# Antibody variants against ribosomal protein uL23

The target is large ribosomal subunit protein uL23 from Helicobacter pylori.

Target sequence: MADIMDIKSILYTEKSLGLQEKGVLVVQTAQNVTKNQLKEVFKTYFGFEPLKINSLKQEGKVKRFRGKLGQRKSFKKFYVKVPEGASIAALGA

Starting antibody Fv, with its heavy and light chains each numbered sequentially: VH: QVQLVQSGAEVKKPGASVKVSCKASGYTFTGNIIHWVRQAPGQGLEWIGYIYPKDGDTYYNQKFKNRVTMTRDTSTSTAYMELSRLRSEDTAVYYCARMLFPVYNIGVMFMIWGQGTTLTVSS VL: DIQMTQSPSSLSASVGDRVTITCKASQSFSDFLKRFINWYQQKPGKAPKLLIYAASILASGVPSRFSGSGSGTDFTLTISPVQAEDFATYYCQQGVSLPFTFGAGTKLELK

Modelled complex:
Amino acid sequence: MADIMDIKSILYTEKSLGLQEKGVLVVQTAQNVTKNQLKEVFKTYFGFEPLKINSLKQEGKVKRFRGKLGQRKSFKKFYVKVPEGASIAALGA
Amino acid sequence: QVQLVQSGAEVKKPGASVKVSCKASGYTFTGNIIHWVRQAPGQGLEWIGYIYPKDGDTYYNQKFKNRVTMTRDTSTSTAYMELSRLRSEDTAVYYCARMLFPVYNIGVMFMIWGQGTTLTVSS
Amino acid sequence: DIQMTQSPSSLSASVGDRVTITCKASQSFSDFLKRFINWYQQKPGKAPKLLIYAASILASGVPSRFSGSGSGTDFTLTISPVQAEDFATYYCQQGVSLPFTFGAGTKLELK
């Protein structure tokens, strides 16, 4: 079972806000998180099953940053497509 | 209107089993997790587990793992919780609950609750 | 398991008072994880009612006299001013780690 504590953030940058309008979240996780584990996290902790999850190319590059500097960059990024109703309910609640 | 309507009160003897129903309406049943929570008289709230109606996937609080079974019938939009080998300390009100709508920026919270099903376990 | 320790277990207040209920988690939560900290009100014979979610956000229809705050391990619910309809039991709840857990409750009684 994936742990919610393995989720570091949902990104709220200018780019990520545009993706959120299209129903896509940009999620940062610990290095050891898989797509299937992230799917289970969303189901368990956010109450929905993602439509699609894609990992970013940067996944392998983050492994190169070991030590102090790597702590801030030791993460995975995923693009998580959410159901439209989920996104709208959050804004209208 | 989103509603969760539970089955009526039950009286059982120790060692028996009980099966509580929770009928959902006003939303797509398979799209939302149903949680079960209980409350013993004069006591606080205790989370039992959940079921995801789409695939029947469950997670049980370890305290109940060997005695609880959660199922659902998607054709009737009804979730069930069965508790076996009942003891007097299982006397409680049993609630089903769900979050409002699936949302990405808000964690699990229980906005919609069933009315509760009272279980009395006595000799 | 994450324990949520609520205090006080009960308190008496008059209409118009300011009351504060605290909830302490057995481990620290990041700012991201606050989204999983919730508060409920329960009156006798009724199901719990969500008051506050994500530590500080009022649920729809909840009066502004209720507020929530906190970070790390320490979370508070404040009611100011207390009204007659606020005499009830209050629970904090974490949705951060399975099994999800509630505080033991704080009963607010009329003085």
């Amino acid at each position: 079972m994936a742990d919610i504590m393995d989720i570091k953030s949902i990104l709220y940058t200018e780019k990520s806000l545009g993706l959120q309008e299209k129903g896509v979240l940009v999620v940062q996780t610990a290095q050891n998180v898989t797509k299937n584990q992230l799917k289970e996290v969303f189901k368990t902790y956010f109450g929905f099953e993602p439509l699609k999850i894609n990992s970013l190319k940067q996944e392998g590059k983050v492994k190169r940053f070991r030590g102090k500097l790597g702590q801030r960059k030791s993460f995975k990024k995923f693009y998580v497509k959410v159901p439209e109703g989920a996104s709208i309910a959050a804004l209208g609640a | 209107q989103v509603q969760l309507v539970q089955s009526g009160a039950e009286v059982k003897k120790p060692g028996a089993s009980v099966k509580v129903s929770c009928k959902a309406s006003g939303y797509t049943f398979t799209g939302n997790i149903i949680h079960w929570v209980r409350q013993a008289p004069g006591q606080g709230l205790e989370w039992i587990g959940y079921i995801y109606p789409k695939d029947g996937d469950t997670y049980y609080n370890q305290k109940f793992k060997n005695r609880v079974t959660m199922t659902r019938d998607t054709s009737t939009s009804t979730a069930y919780m069965e508790l076996s080998r009942l003891r007097s300390e299982d006397t409680a009100v049993y609630y089903c609950a769900r979050m409002l709508f699936p949302v990405y920026n808000i964690g699990v919270m229980f906005m919609i609750w069933g009315q509760g099903t009272t279980l009395t376990v006595s000799s | 398991d994450i324990q949520m320790t609520q205090s006080p277990s009960s308190l008496s207040a008059s209409v118009g008072d300011r009351v504060t209920i605290t909830c302490k988690a057995s481990q620290s939560f990041s700012d991201f994880l606050k989204r999983f900290i919730n508060w409920y009100q329960q009156k006798p014979g009724k199901a719990p009612k969500l008051l506050i979610y994500a530590a500080s956000i009022l649920a729809s229809g909840v009066p502004s006299r209720f507020s929530g705050s906190g970070s790390g391990t320490d979370f508070t619910l404040t009611i100011s001013p207390v009204q007659a309809e606020d005499f009830a039991t209050y629970y904090c709840q974490q949705g951060v780690s399975l099994p999800f857990t509630f505080g033991a409750g704080t009963k607010l009684e009329l003085k």

All structures here are computed models of the antibody with its target, and every binding outcome is a prediction drawn from them, not a measurement.

## The CDR3 loops of both chains

The first variant changes light Val96 to Leu. In the starting design, which serves as the baseline, this CDR3 valine rests against target Met5. The variant ranks about the same, and valine stays. No reliable model of the complex emerges, so the contacts of the longer hydrophobic side chain are unknown.

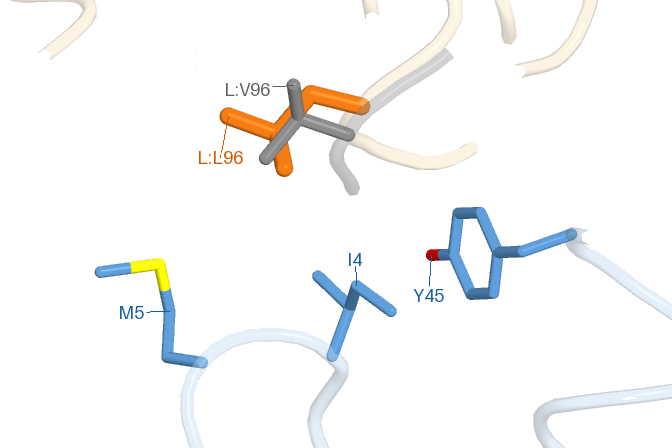
Light Val96 to Leu beside target Ile4, Met5 and Tyr45, with the old side chain in gray, the new one in orange and target residues in blue. Only one of the repeated predictions is pictured each time, with dashes for its possible hydrogen bonds; a bond that most other predictions lack is treated as absent in the text.

In heavy CDR3, Met99 lies against target Phe46 and Gly47. Changing heavy Met99 to Asp gives a predicted loss, so methionine is kept. The variant cannot be placed on the target with confidence. A likely explanation is that a flexible, nonpolar side chain suits the surface beside an aromatic ring, whereas a short carboxylate covers less of it and is costly to remove from water.

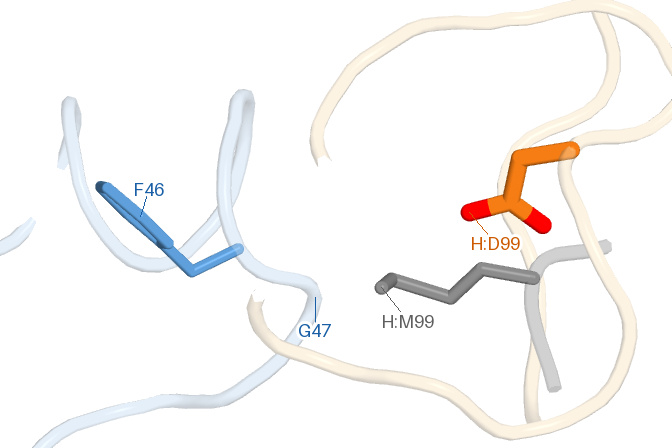
Heavy Met99 to Asp, with target Phe46 and Gly47.

Heavy Phe101 to Trp enlarges a ring in the same loop that only grazes target Ala89. The substitution is predicted to be harmless but brings no gain, and the baseline is unchanged. The modeling gives no dependable position for the tryptophan, so it cannot show whether the larger ring reaches any more of the target.

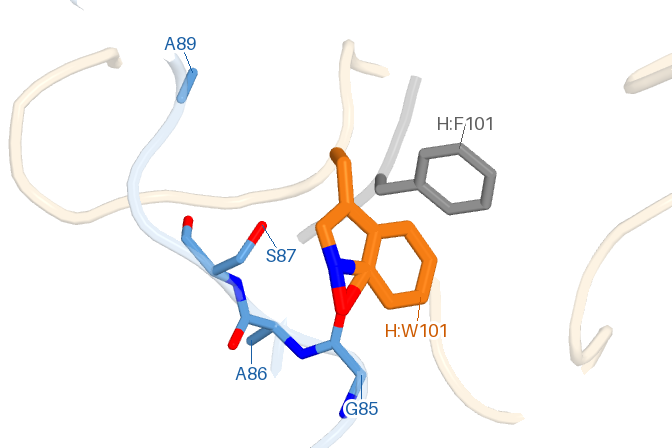
Heavy Phe101 to Trp, with target Gly85, Ala86, Ser87 and Ala89.

One residue earlier, heavy Leu100 to Phe replaces a side chain that just brushes Ala93 at the target's C-terminus. This variant is a far better predicted binder and becomes the baseline, so heavy Phe100 is carried forward.

The new ring lies against target Leu91 and Ala93. The rest of the loop also adjusts: heavy Val103 meets target Tyr12, heavy Tyr104 gives up its hydrogen bond and packing with target Gln20, and heavy Val108 leaves target Tyr45. The broad, flat ring probably offers the target's nonpolar tail more surface than leucine does. With contacts changing along the loop, some of the benefit may also come from how the whole loop is seated.

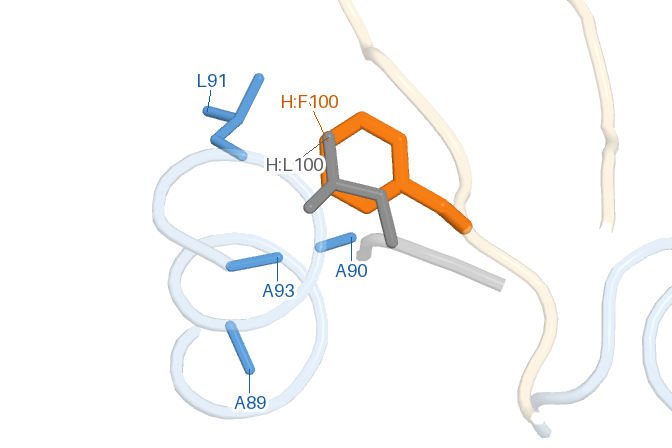
Heavy Leu100 to Phe, with the old binder overlaid on the new pose and target Ala89, Ala90, Leu91 and Ala93 drawn.

## Light CDR3 beside target Tyr45

Light Gly95 to Trp puts the largest side chain where there is none, at a position in only marginal contact with target Tyr45. It ranks worse than the baseline, and glycine stays.

Tryptophan makes no more of Tyr45 than glycine does, and the antibody shifts on the target. Heavy Ile33 loses the packing and backbone hydrogen bond it has with target Gly47 in the baseline, and heavy Phe101 leaves target Leu25. In exchange, heavy Ile33 and Tyr50 settle against target Thr44, and heavy Tyr52 hydrogen bonds to the backbone of target Glu49. The added bulk seems to disturb the heavy chain's fit without earning a useful contact of its own.

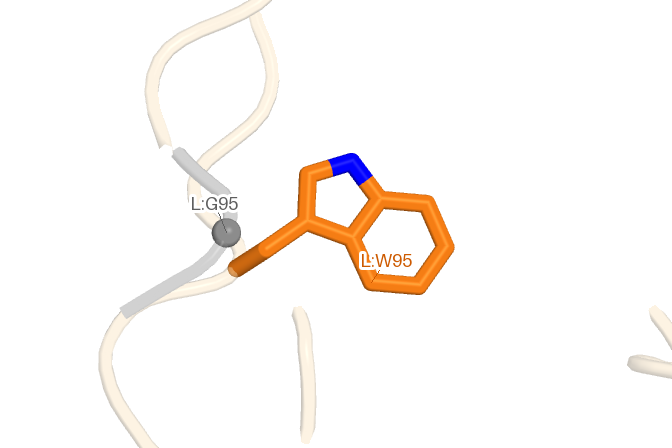
Light Gly95 to Trp, with no target residue near enough to be drawn.

Light Val96 to Leu is now tested on the baseline that carries heavy Phe100, where the valine sits at the edge of contact with target Ile4, Met5 and Tyr45. The result is a large predicted loss, and valine is retained. There is no trustworthy pose to explain it. The same substitution is neutral in the starting design, so one possibility is that the reseated interface has less room for leucine. The effect of a substitution can depend on the design that receives it.

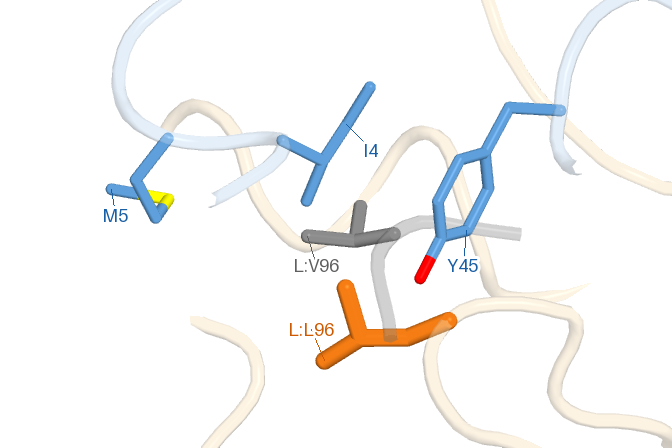
Light Val96 to Leu, shown with target Ile4, Met5 and Tyr45.

Light Gly95 to Leu places a medium-sized aliphatic side chain at the glycine that skims target Tyr45. The variant ranks far worse and is set aside.

Leucine hardly engages Tyr45, and the antibody again shifts. Heavy Ile33 loses its packing on target Lys43 and Gly47, along with the backbone hydrogen bond to Gly47. Heavy Ile33 and Tyr50 move against target Thr44, and heavy Tyr59 meets target Met1. Leucine fares worse than the larger tryptophan, so the penalty does not simply follow size. More plausibly, the loop needs glycine's lack of a side chain, or its backbone freedom, for the antibody to keep its position.

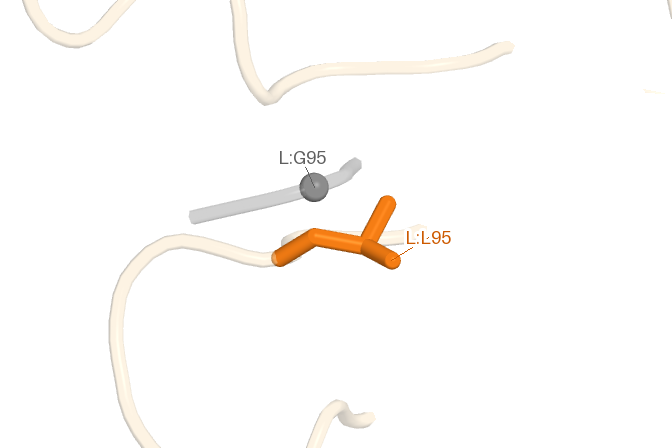
Light Gly95 to Leu, with no target residue within drawing range.

## Aromatic side chains of the heavy chain

Heavy Tyr52 to His alters a CDR2 ring that lies against target Lys43 and Glu49. The substitution is predicted to be very harmful, so tyrosine remains. The modeled complex is too uncertain to give new contacts. Tyrosine can support the aliphatic stems of charged residues while offering a hydroxyl for hydrogen bonding, and the smaller, more polar histidine probably cannot span this patch in the same way.

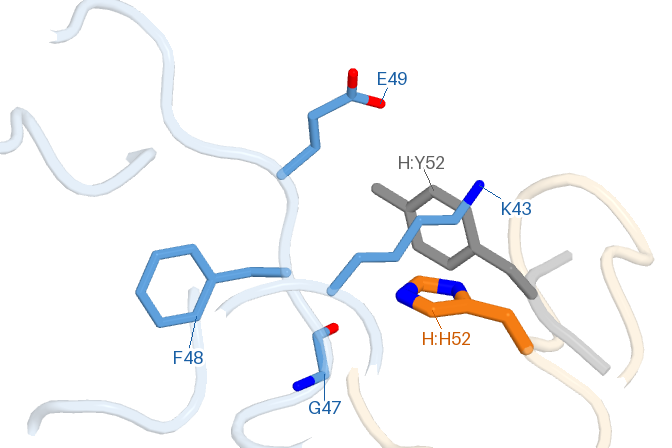
Heavy Tyr52 to His, with target Lys43, Gly47, Phe48 and Glu49.

The next substitution is heavy Phe101 to Leu. In the current baseline, this CDR3 ring sits against target Leu25, Phe46 and Phe48, a different setting from the one it has in the starting design. The variant is a far poorer predicted binder, and phenylalanine is kept.

With no convincing pose, the reason must be inferred from the old contacts. Leucine is hydrophobic too, but it lacks the reach and flat face that suit a cluster of aromatic rings. The earlier tolerance of tryptophan is consistent with a preference for an aromatic residue, although that comparison uses a different baseline.

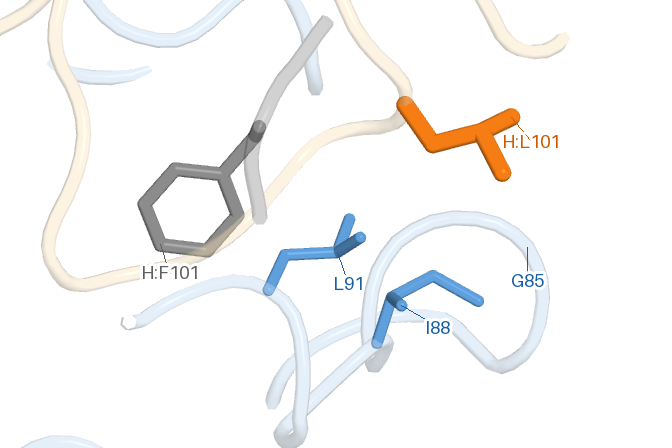
Heavy Phe101 to Leu, with the old binder overlaid on the new pose and target Gly85, Ile88 and Leu91 drawn.

## The helices around target Met5 and Lys43

Light Val96 to Ala trims the side chain that lightly touches target Ile4, Met5 and Tyr45. This brings a predicted loss, and the baseline keeps valine.

Alanine stays in faint contact with Ile4 and Tyr45 but no longer reaches Met5. The salt bridge from heavy Lys54 to target Glu49 disappears, as does the contact of light Phe32 with target Ser9. New contacts, including a hydrogen bond from heavy Arg98 to the backbone of target Ala86, apparently do not compensate. Since both alanine and leucine rank below valine on this baseline, the position seems to favor valine's intermediate size or its branched shape.

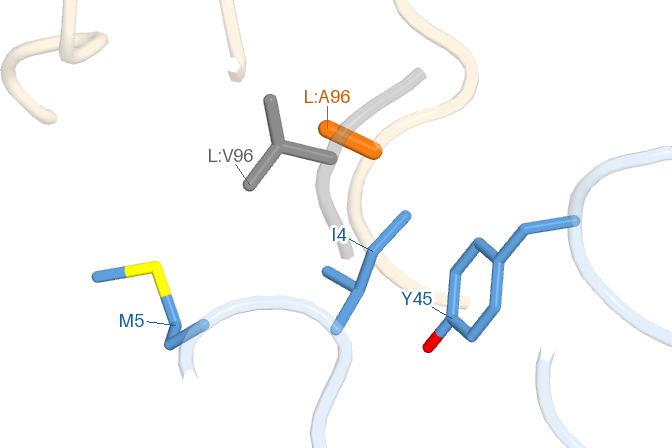
Light Val96 to Ala, with target Ile4, Met5 and Tyr45.

In heavy CDR2, Asp57 lies against target Lys43 and forms a salt bridge with it. Heavy Asp57 to Glu keeps the charge and adds a methylene group. The variant ranks worse, so aspartate stays.

Glutamate preserves the salt bridge but loses the packing on Lys43, and its carboxylate lies near the negatively charged target Glu40. Heavy Tyr52 also loses its packing on target Glu49. The longer side chain probably fits less snugly and may feel more repulsion from Glu40. Even when charge is conserved, it matters where that charge ends up.

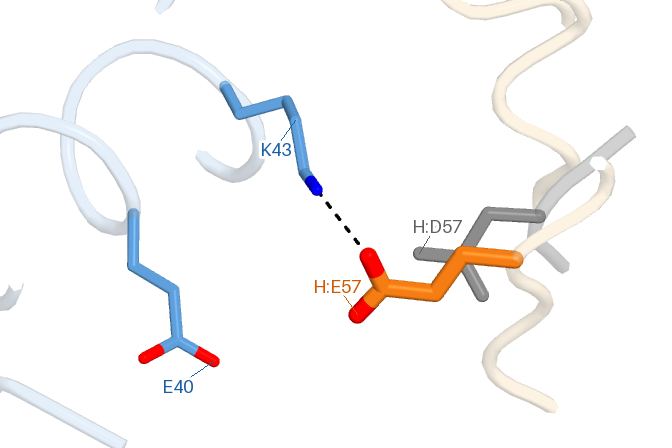
Heavy Asp57 to Glu, with target Glu40 and Lys43.

## Heavy CDR3 and the target's C-terminal stretch

Heavy Pro102 to Asp exchanges a rigid residue, in only slight contact with target Leu91, for a more flexible, charged one. The outcome is a predicted gain, and the new baseline carries both heavy Phe100 and Asp102.

Aspartate rests against target Ile88, and the neighboring heavy Phe101 gains a backbone-to-backbone hydrogen bond with that same residue. Farther away, heavy Tyr50 packs against target Thr44 and light Phe36 against target Tyr45. No salt bridge appears for the aspartate, so its charge is not an obvious cause. Removing proline may instead let the loop pair with the target's backbone, though no other replacement at this position tests that idea.

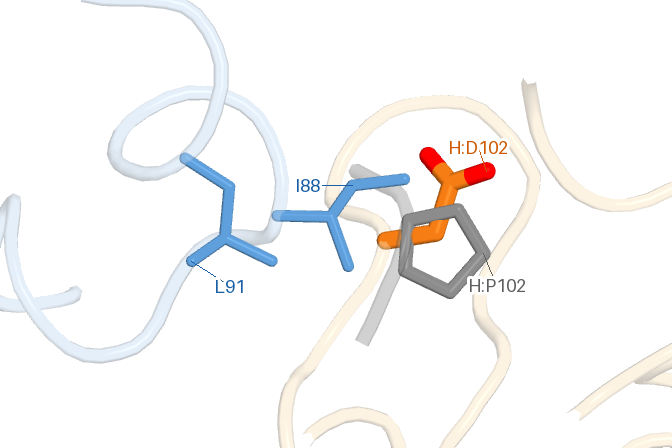
Heavy Pro102 to Asp, with target Ile88 and Leu91.

## Light CDR3 and the CDR1 loops

The light chain has its own Phe100, a CDR3 residue that leans on target Tyr45. Changing light Phe100 to Met leaves the ranking about level, and the substitution is not adopted. Methionine gives up Tyr45 and only grazes target Thr44. Meanwhile, heavy Gln1 hydrogen bonds to the backbone of target Ala93, heavy Val103 meets target Gly23, and light Phe32 meets target Ile4. Either the aromatic contact contributes little or these distant gains offset its loss.

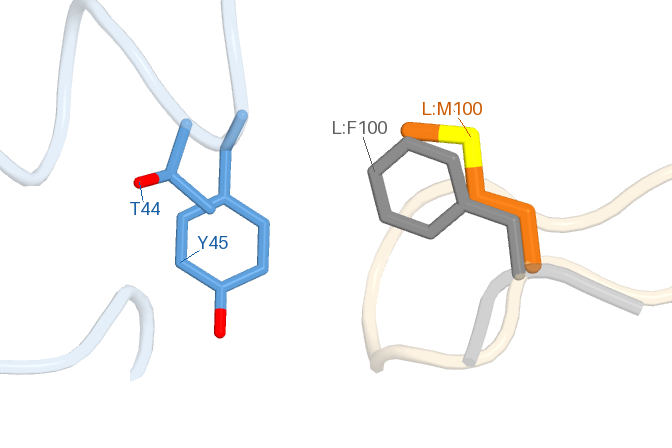
Light Phe100 to Met, with target Thr44 and Tyr45.

Heavy Ile33 to Thr changes a CDR1 residue that contacts target Lys43 and Gly47 and shares a backbone hydrogen bond with Gly47. The variant ranks slightly better, and heavy Thr33 joins the baseline.

Threonine keeps both interactions with Gly47 and drops the contact with Lys43. Heavy Met99 gains packing on target Phe46, and the hydrogen bond from heavy Tyr52 moves to the backbone of target Glu49. There are costs as well: heavy Asp55 comes near the like charge of Glu49, heavy Phe101 loses a backbone hydrogen bond with target Ala86, and heavy Met111 leaves target Leu91. A smaller, polar residue with similar branching may suit this charged neighborhood, but such mixed changes give no clear cause for a small gain.

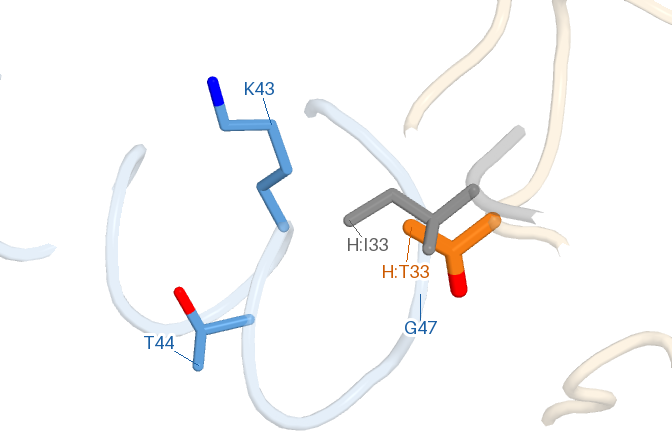
Heavy Ile33 to Thr, with target Lys43, Thr44 and Gly47.

Light Phe32 to Ala removes a CDR1 ring that covers target Ile7 and Ile10. Predicted binding is essentially unchanged, and the baseline keeps phenylalanine. Alanine only skims target Ile7, Lys8 and Ser9. Heavy Tyr104 picks up target Ala90 and heavy Met109 picks up target Ile88, while heavy Arg98 loses its hydrogen bond to the backbone of target Gly85. The ring appears dispensable, perhaps because heavy CDR3 compensates. A visible contact is not necessarily an important one.

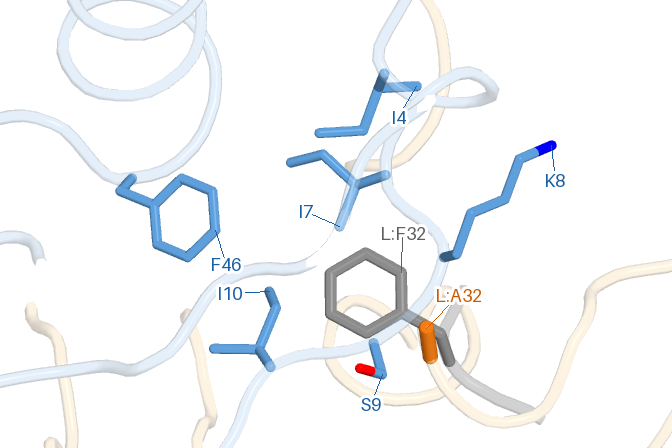
Light Phe32 to Ala, with target Ile4, Ile7, Lys8, Ser9, Ile10 and Phe46.

## The whole interface

The best design of the series combines heavy Ile33 to Thr, heavy Leu100 to Phe and heavy Pro102 to Asp with an unchanged light chain. It ranks far better than the start, and its interface is predicted with moderate confidence.

Final design: VH: QVQLVQSGAEVKKPGASVKVSCKASGYTFTGNTIHWVRQAPGQGLEWIGYIYPKDGDTYYNQKFKNRVTMTRDTSTSTAYMELSRLRSEDTAVYYCARMFFDVYNIGVMFMIWGQGTTLTVSS VL: DIQMTQSPSSLSASVGDRVTITCKASQSFSDFLKRFINWYQQKPGKAPKLLIYAASILASGVPSRFSGSGSGTDFTLTISPVQAEDFATYYCQQGVSLPFTFGAGTKLELK

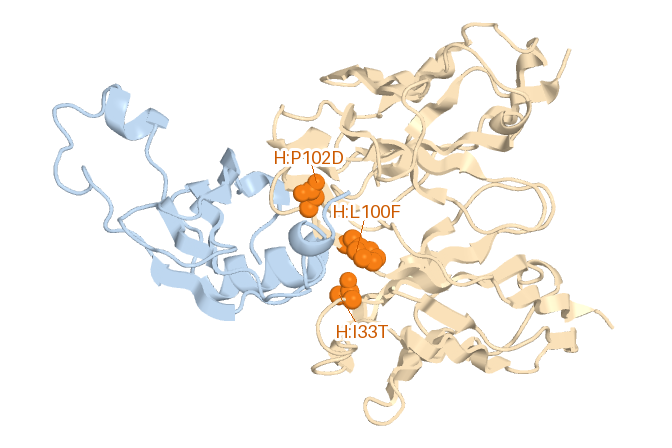
The whole final complex, with the target in pale blue, the binder in pale orange and the side chains that differ from the start as orange spheres.

The predictions favor a heavy CDR3 that brings nonpolar side chains to the target's hydrophobic face and C-terminal stretch. Phenylalanine at heavy 100 gives the largest gain and, in the final model, lies against target Ile88. Heavy Phe101 sits among target Leu25, Phe46, Phe48 and Val82 while its backbone pairs with Ile88, and heavy Met99 covers target Phe46 and Gly47. Aspartate is preferred to proline at heavy 102, probably for loop shape, since it is not among the final model's main contacts.

Around target Lys43 and Glu49, the favored design keeps tyrosine at heavy 52 and the short aspartate at heavy 57, although even aspartate ends up near target Glu40. Heavy Lys54 and Asp55 add modeled salt bridges whose value is untested. Threonine has a slight edge at heavy 33, where the backbone bonds to target Gly47.

On the light chain, the predictions favor glycine at 95 and valine at 96, near target Tyr45 and Met5, while the rings at light 32 and light 100 can each be replaced with little effect. They argue against adding bulk at light 95, resizing light 96, placing an acid at heavy 99, lengthening the acid at heavy 57, and trading the rings at heavy 52 or heavy 101 for smaller side chains.